Engineer: The target is a HicB family protein from Adineta steineri, possibly a single domain of it: MSFLNNRDISKISLKDNKYHIPFIYNTDEDGYYYGCYRDRFFDIRGCVQGETPEELLKQCYESFTLCMEGQKQVPFNVNDLENVVIFDIIECKTEEEEDLASDMEKAGKGFEEIIEALNR

The starting minibinder is: SISEMLRLFKKLAKKAGNKSDRQAVTRAFLFVSNGDDGKLAALMKKLNARERELAEDIMEDMAQ

Structure prediction before any mutation:
């Protein structure tokens, strides 16, 4: 795609023509969902909360949009992020699972590998 | 790490007493977490006075 033609984009990794960001979340005893994502290519971090998984995901896109609007070079149409960006959903039930998923993400492990580890 | 951010964020968000304060904490935490001059300019335009105050408090807490 033409928006991927600058040198920063040559290092971007796509799956099904979309940019994937790992997103780790948990449900707390108060009934709220809490989650955080880290995108290492653009060096963006976001933490969000919501009453439903759908609200949580909407908050992810809104927060990422804000961070992208601050970038000097924007390879995405920030008004259409839902069509180009996917948050890879990693549900964790314990702090141990959160730490495992977080450690694997930091080590560069892929989404499927992380999910497999959590299911064991 | 993501897990460390998540635990800190949960603590801060759970202290908020209403939806408006939770949103303020969320936006303030976003600002502090991304502490980059370029991102700061855009985020500063979107923060209200309450959110900026929270961001300063979060930064002080994290600096200790």
């Amino acid at each position: 795609m033409s928006f991927l033609n600058n040198r920063d984009i040559s290092k971007i990794s796509l799956k099904d023509n979309k940019y994937h960001i790992p997103f780790i979340y948990n449900t707390d005893e108060d009934g709220y969902y809490y989650g955080c994502y880290r995108d290492r290519f653009f060096d963006i971090r976001g933490c969000v909360q919501g009453e439903t998984p759908e609200e949580l995901l909407k908050q992810c896109y809104e927060s990422f949009t804000l961070c992208m609007e601050g970038q000097k070079q924007v390879p995405f149409n920030v008004n259409d992020l839902e069509n180009v960006v996917i948050f890879d959903i990693i549900e964790c039930k314990t702090e141990e699972e959160e730490d495992l998923a977080s450690d694997m993400e930091k080590a560069g492990k892929g989404f499927e590998e992380i999910i497999e580890a959590l299911n064991r | 790490s993501i897990s460390e951010m998540l635990r800190l964020f949960k603590k801060l968000a759970k202290k908020a007493g209403n939806k408006s304060d939770r949103q303020a904490v969320t936006r303030a935490f976003l600002f502090v977490s991304n502490g980059d001059d370029g991102k700061l300019a855009a985020l500063m335009k979107k923060l209200n006075a309450r959110e900026r105050e929270l961001a300063e408090d979060i930064m002080e807490d994290m600096a200790q």

Analyst: Every structure and outcome here is computed, and none has been confirmed by experiment.

Engineer: The first variant is S33→A, in the binder's second helix, where the serine's backbone hydrogen-bonds to target R45. What happens?

Analyst: Predicted binding is about the same, so the starting design remains the template. Alanine keeps that bond, which needs no side-chain hydroxyl.

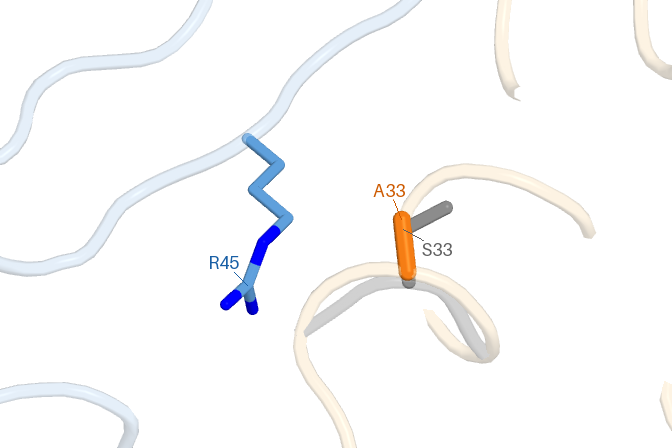
S33→A beside target R45, with the old side chain gray, the new one orange and target residues blue. Here and below, any dashes link polar atoms that lie close in one sampled model; the text counts only contacts that most of the models share.

Engineer: What about F29→H with K39→N? Binder F29 rests on target C47, and K39, in the third helix, hydrogen-bonds to the backbone of target D43.

Analyst: Predicted affinity hardly moves, and neither is kept. The histidine ring still meets C47, while the shorter asparagine loses the D43 bond and only grazes target G70 and Q71.

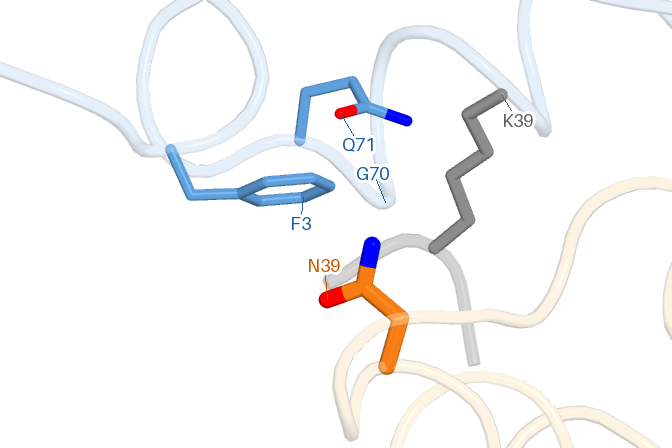
K39→N near target F3, G70 and Q71, with the old binder laid onto the new pose.

Engineer: And A13→V, where the first helix touches target Y34?

Analyst: There is no real change in predicted binding, so alanine stays. Valine reaches target Q49 as well as Y34, but binder K10 and K46 lose their salt bridges, perhaps offsetting that gain.

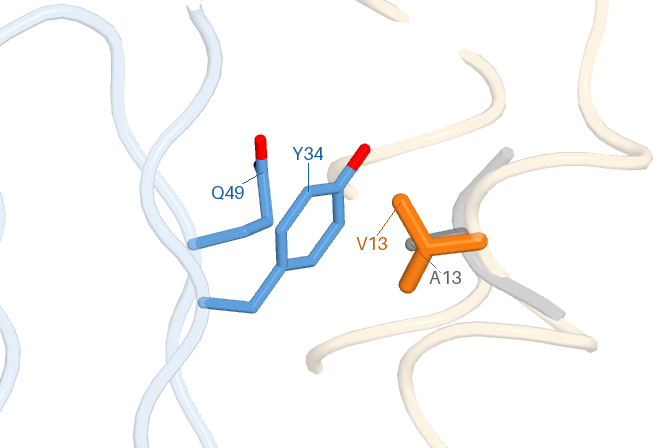
A13→V with target Y34 and Q49.

Engineer: Next is I2→M. The isoleucine lies against target I24, C36, R38 and E105, with its backbone bonded to S102.

Analyst: Predicted binding is stronger, and this becomes the template. Methionine keeps those contacts and adds target F23 and Y37, while binder L6 now meets target I24. A longer, flexible, unbranched side chain probably fits farther along the target's strands.

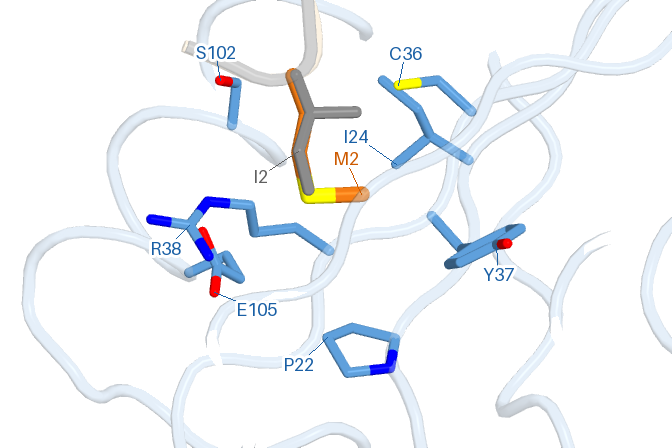
I2→M among target P22, I24, C36, Y37, R38, S102 and E105.

Engineer: How does S33→A fare on this template, where the serine simply leans on target R45?

Analyst: It leaves predicted affinity level and is not adopted. Alanine also touches R45, so the hydroxyl again seems dispensable.

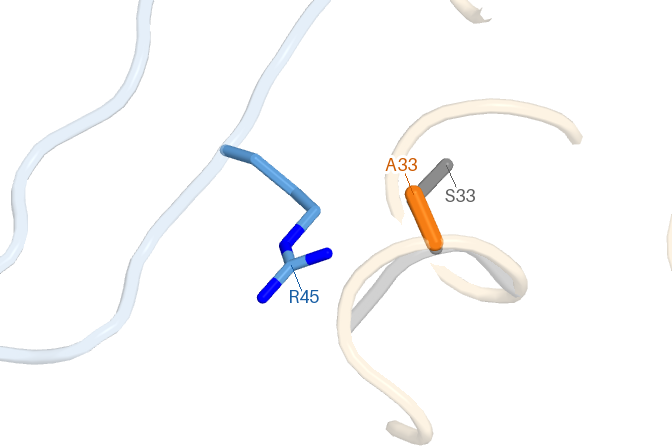
S33→A next to target R45.

Engineer: What does M5→D do? This first-helix methionine contacts target C36, R45 and C47.

Analyst: Predicted affinity rises, and D5 joins the template. Aspartate gives up contact with C47 but forms a salt bridge with R45. Pairing with that positive charge appears to be worth more than methionine's nonpolar contact.

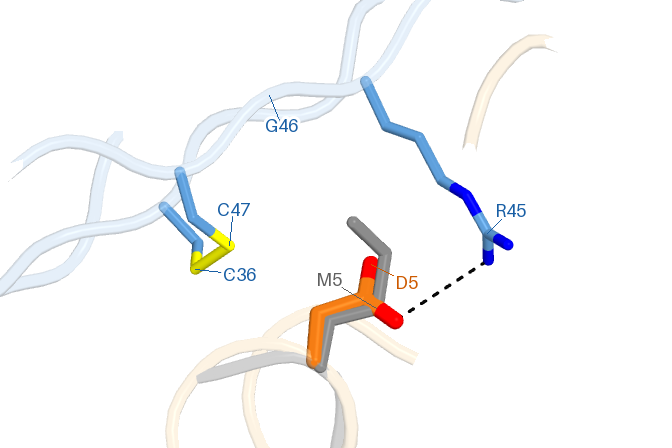
M5→D with target C36, R45, G46 and C47.

Engineer: Then K39→R alone? The lysine now touches target E69 and hydrogen-bonds to its backbone.

Analyst: Predicted binding holds steady, and the template is unchanged. Arginine bonds to the backbone of target L66 and forms a salt bridge with E69, apparently an even trade.

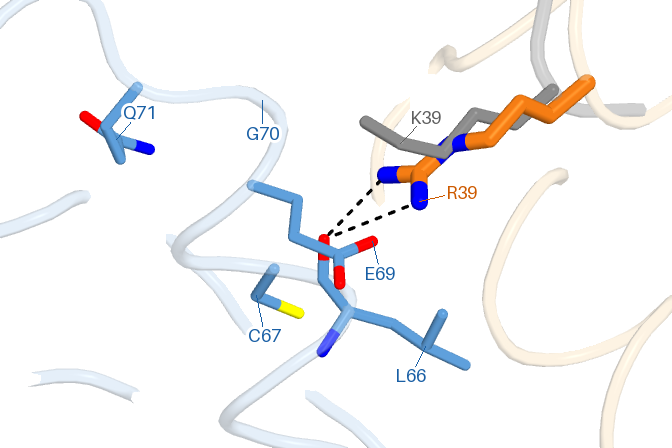
K39→R near target L66, C67, E69, G70 and Q71.

Engineer: Consider S3→R. The serine touches target E98 and hydrogen-bonds to D99 and S102, reaching S102 through its backbone too.

Analyst: The predicted affinity is much the same, so serine stays. Arginine keeps the backbone bond and forms a salt bridge with D99, which may compensate for the lost hydroxyl bonds.

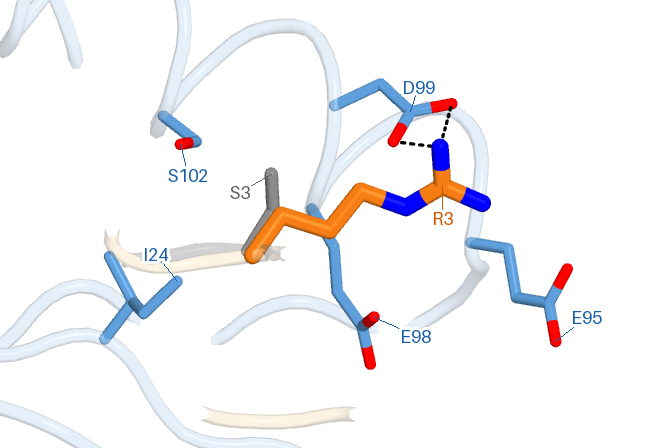
S3→R with target I24, E95, E98, D99 and S102.

Engineer: Suppose D21→E accompanies K39→R. Binder D21, in the second helix, has no stable target contact, and K39 sits against target E69.

Analyst: Together they make predicted binding stronger, and both enter the template. R39 bonds to the backbone of target L66, while E21 still has no lasting partner. Since K39→R alone was neutral, the gain may come from E21 or from the combination. Glutamate generally favors helices more than aspartate does, but the contacts do not explain this result.

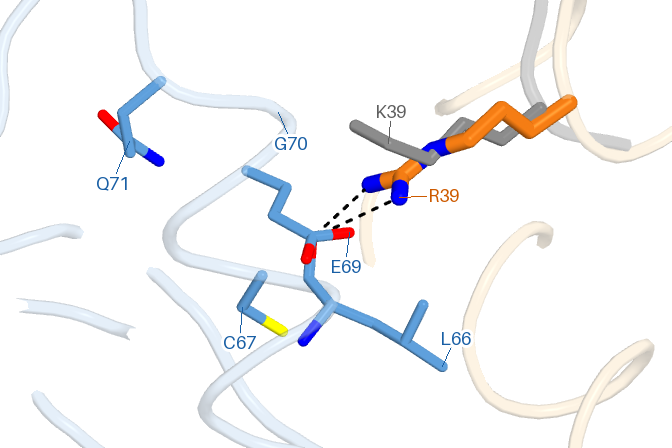
K39→R beside target L66, C67, E69, G70 and Q71.

Engineer: What about D5→N? The aspartate touches target C36 and pairs with R45.

Analyst: Predicted affinity falls, so D5 stays. Asparagine forms no salt bridge and only brushes target C36, R45 and C47. Being nearly the same size but neutral, it points to charge as what matters here.

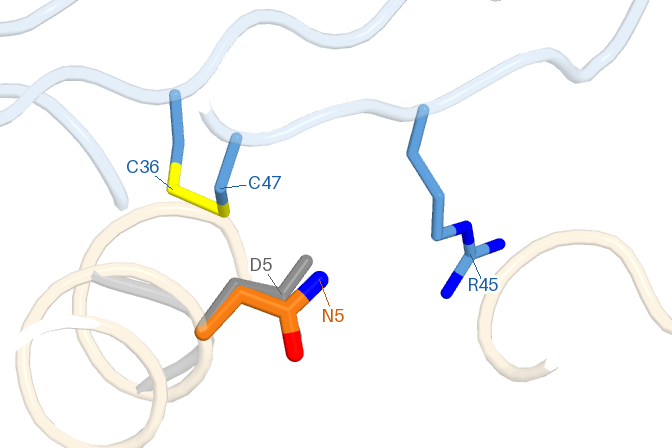
D5→N with target C36, R45 and C47.

Engineer: Now take S3→Y with N34→I. Binder S3 bonds to target D99 and S102, while N34 touches target I44 and bonds to the backbone of R45.

Analyst: This pair is predicted to bind more weakly and is dropped. Tyrosine spreads over target I24, C92, E98, A101 and S102, and isoleucine meets I44 and C67, but both positions lose their hydrogen bonds. Binder M2 also loses its backbone bond to S102. The added nonpolar contact probably fails to repay those losses, though neither substitution can be blamed individually.

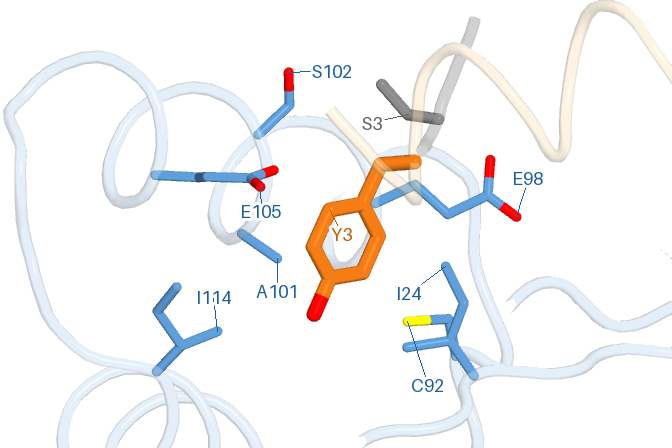
S3→Y among target I24, C92, E98, A101, S102, E105 and I114.

Engineer: And F9→L? This first-helix ring lies across target Y34, C47, V48 and Q49.

Analyst: Predicted binding is far weaker, and F9 is retained. Leucine reaches Y34 and C47 but not V48 or Q49. Binder K10 also loses its bond to target N26, and binder R22 its backbone bond to Q49. The broad aromatic ring likely fills this patch and steadies neighboring contacts in a way leucine cannot.

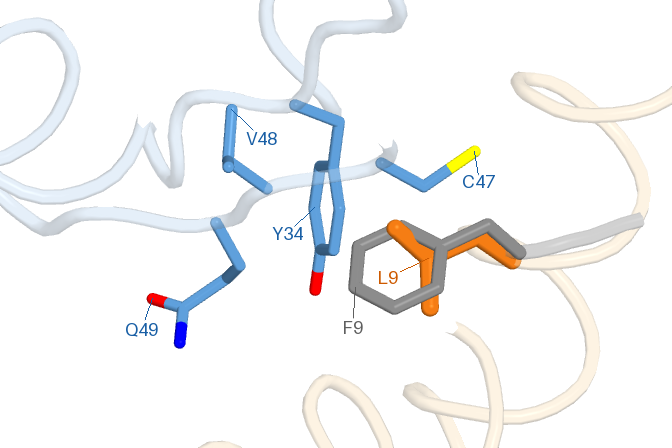
F9→L with target Y34, C47, V48 and Q49.

Engineer: How about R22→Q, in the second helix? The arginine touches target Q49 and bonds to it through the binder's backbone.

Analyst: Little changes in predicted affinity, and R22 stays. Glutamine still touches Q49, although positions 22 and 26 of the binder lose their bonds to it. New salt bridges from binder K19 to target E51 and E55 may make up the difference.

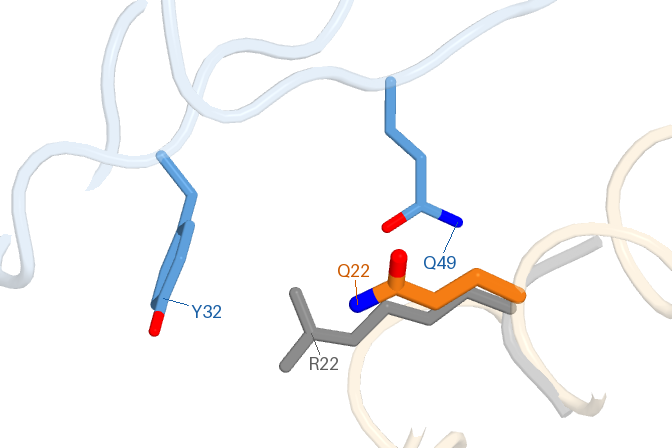
R22→Q near target Y32 and Q49.

Engineer: What follows from K14→H, given the lysine's salt bridges with target D28 and E29?

Analyst: Predicted binding is comparable, so the template stands. Histidine hydrogen-bonds to D28 instead, suggesting that a polar contact is enough at this acidic edge.

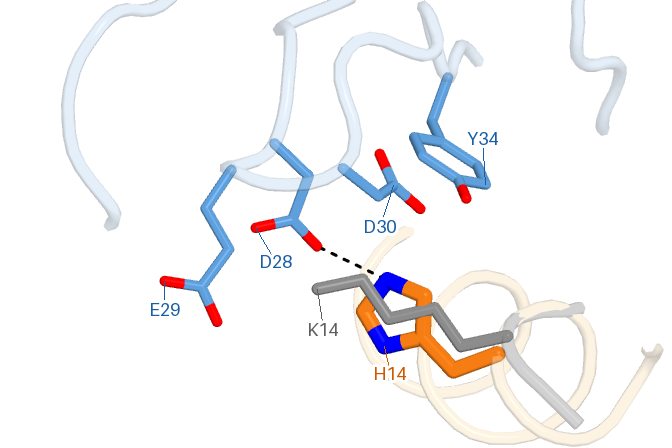
K14→H with target D28, E29, D30 and Y34.

Engineer: And K14→R, replacing that same lysine?

Analyst: That too is neutral for predicted affinity and is not kept. Arginine pairs with target D28 but not E29, so the E29 bridge seems to add little.

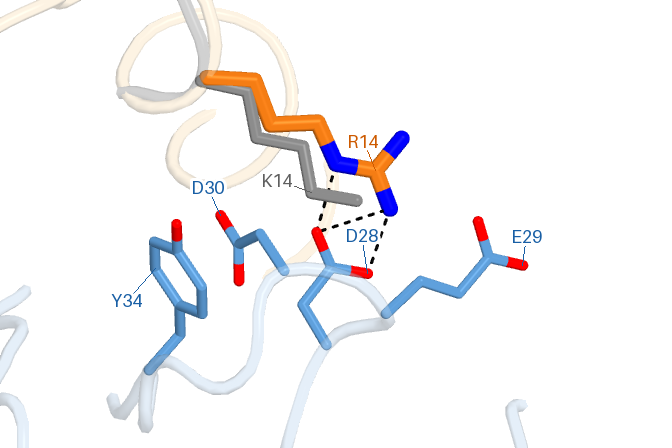
K14→R beside target D28, E29, D30 and Y34.

Engineer: What if S3→M comes with F29→Y? The serine bonds to target D99 and S102, and the phenylalanine rests on target C47.

Analyst: Predicted affinity falls, and both are discarded. Tyrosine keeps the C47 contact, while methionine meets target I24, C92, E98 and S102 without serine's hydrogen bonds. As in the S3→Y variant, binder M2 loses its S102 bond and binder L6 leaves target E98. That repetition casts suspicion on position 3, although neither variant isolates it.

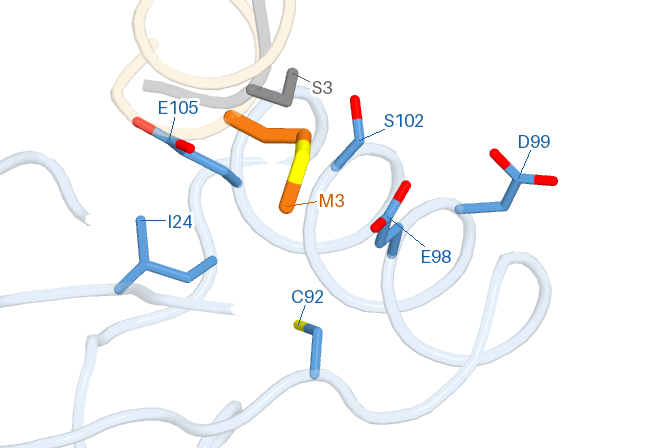
S3→M among target I24, C92, E98, D99, S102 and E105.

Engineer: Next is R27→Q. This second-helix arginine forms a salt bridge with target E62 and touches L66.

Analyst: Predicted binding is essentially unchanged, and R27 remains. Glutamine loses the bridge and scarcely reaches L66, so those contacts appear to contribute little.

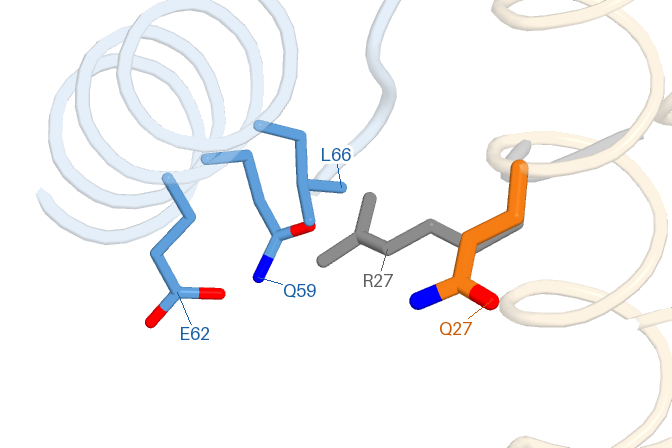
R27→Q with target Q59, E62 and L66.

Engineer: How do D5→A and A13→L do together? Binder D5 pairs with target R45, and A13 touches target Y34.

Analyst: They give weaker predicted binding and are not carried forward. Alanine at position 5 only skims target C36 and C47, and leucine meets Q49 instead of Y34. Binder K10 also loses its bond to target N26. The missing R45 bridge fits the D5→N result, but leucine's bulk could contribute as well.

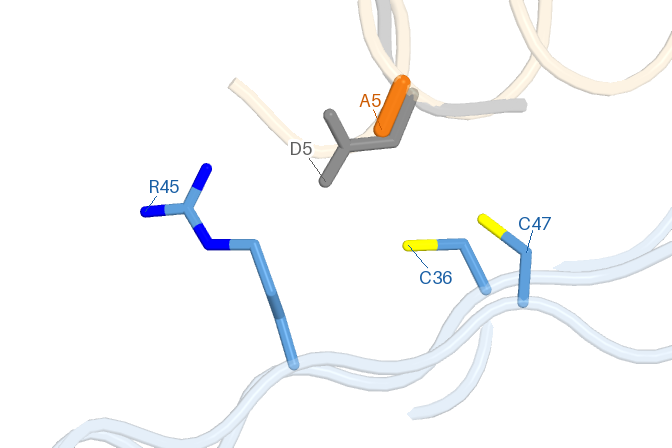
D5→A near target C36, R45 and C47.

Engineer: And K10→I? The lysine hydrogen-bonds to target N26 and lies along Y34.

Analyst: Predicted affinity stays about level, so the template keeps K10. Isoleucine preserves the Y34 contact and gives up N26, suggesting that this hydrogen bond is expendable.

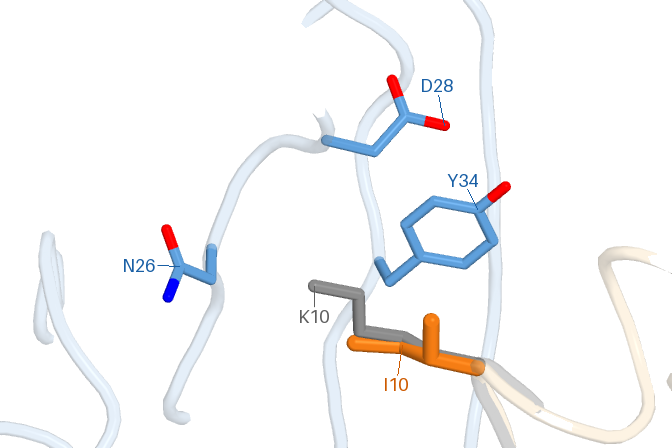
K10→I with target N26, D28 and Y34.

Engineer: Which design is best overall?

Analyst: The template carrying I2→M, M5→D, D21→E and K39→R. Its modelled interface is confident, and its predicted binding is far stronger than the starting design's. Its sequence is: SMSEDLRLFKKLAKKAGNKSERQAVTRAFLFVSNGDDGRLAALMKKLNARERELAEDIMEDMAQ

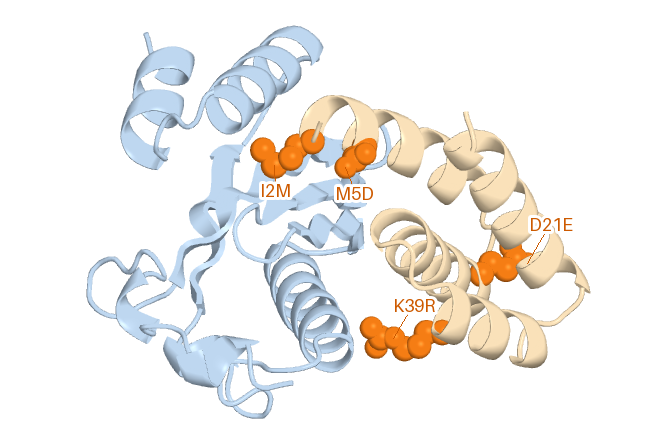
The whole final complex, with the target pale blue, the binder pale orange and side chains that differ from the start as orange spheres.

Engineer: So what does this target want from a binder?

Analyst: The predictions favor a first helix fitted closely against the target's strands. That means an aromatic ring at binder position 9 over target Y34 and C47 to Q49, a negative charge at 5 facing target R45, and a flexible methionine at 2 near target I24, Y37 and R38. Position 3 seems to suit a polar residue that engages target D99 and preserves the backbone bonds to S102. Binder L6, R7, T26 and L30 also make contacts, but no variant tests them. E21 and R39 help as a pair, for unclear reasons.

Binder positions 10, 14, 22, 27 and 33 tolerate the substitutions tried, as does 13 with valine. The predictions argue against shrinking F9 to leucine or neutralizing D5 and, less certainly, against trading the hydrogen bonds at positions 3 and 34 for nonpolar bulk.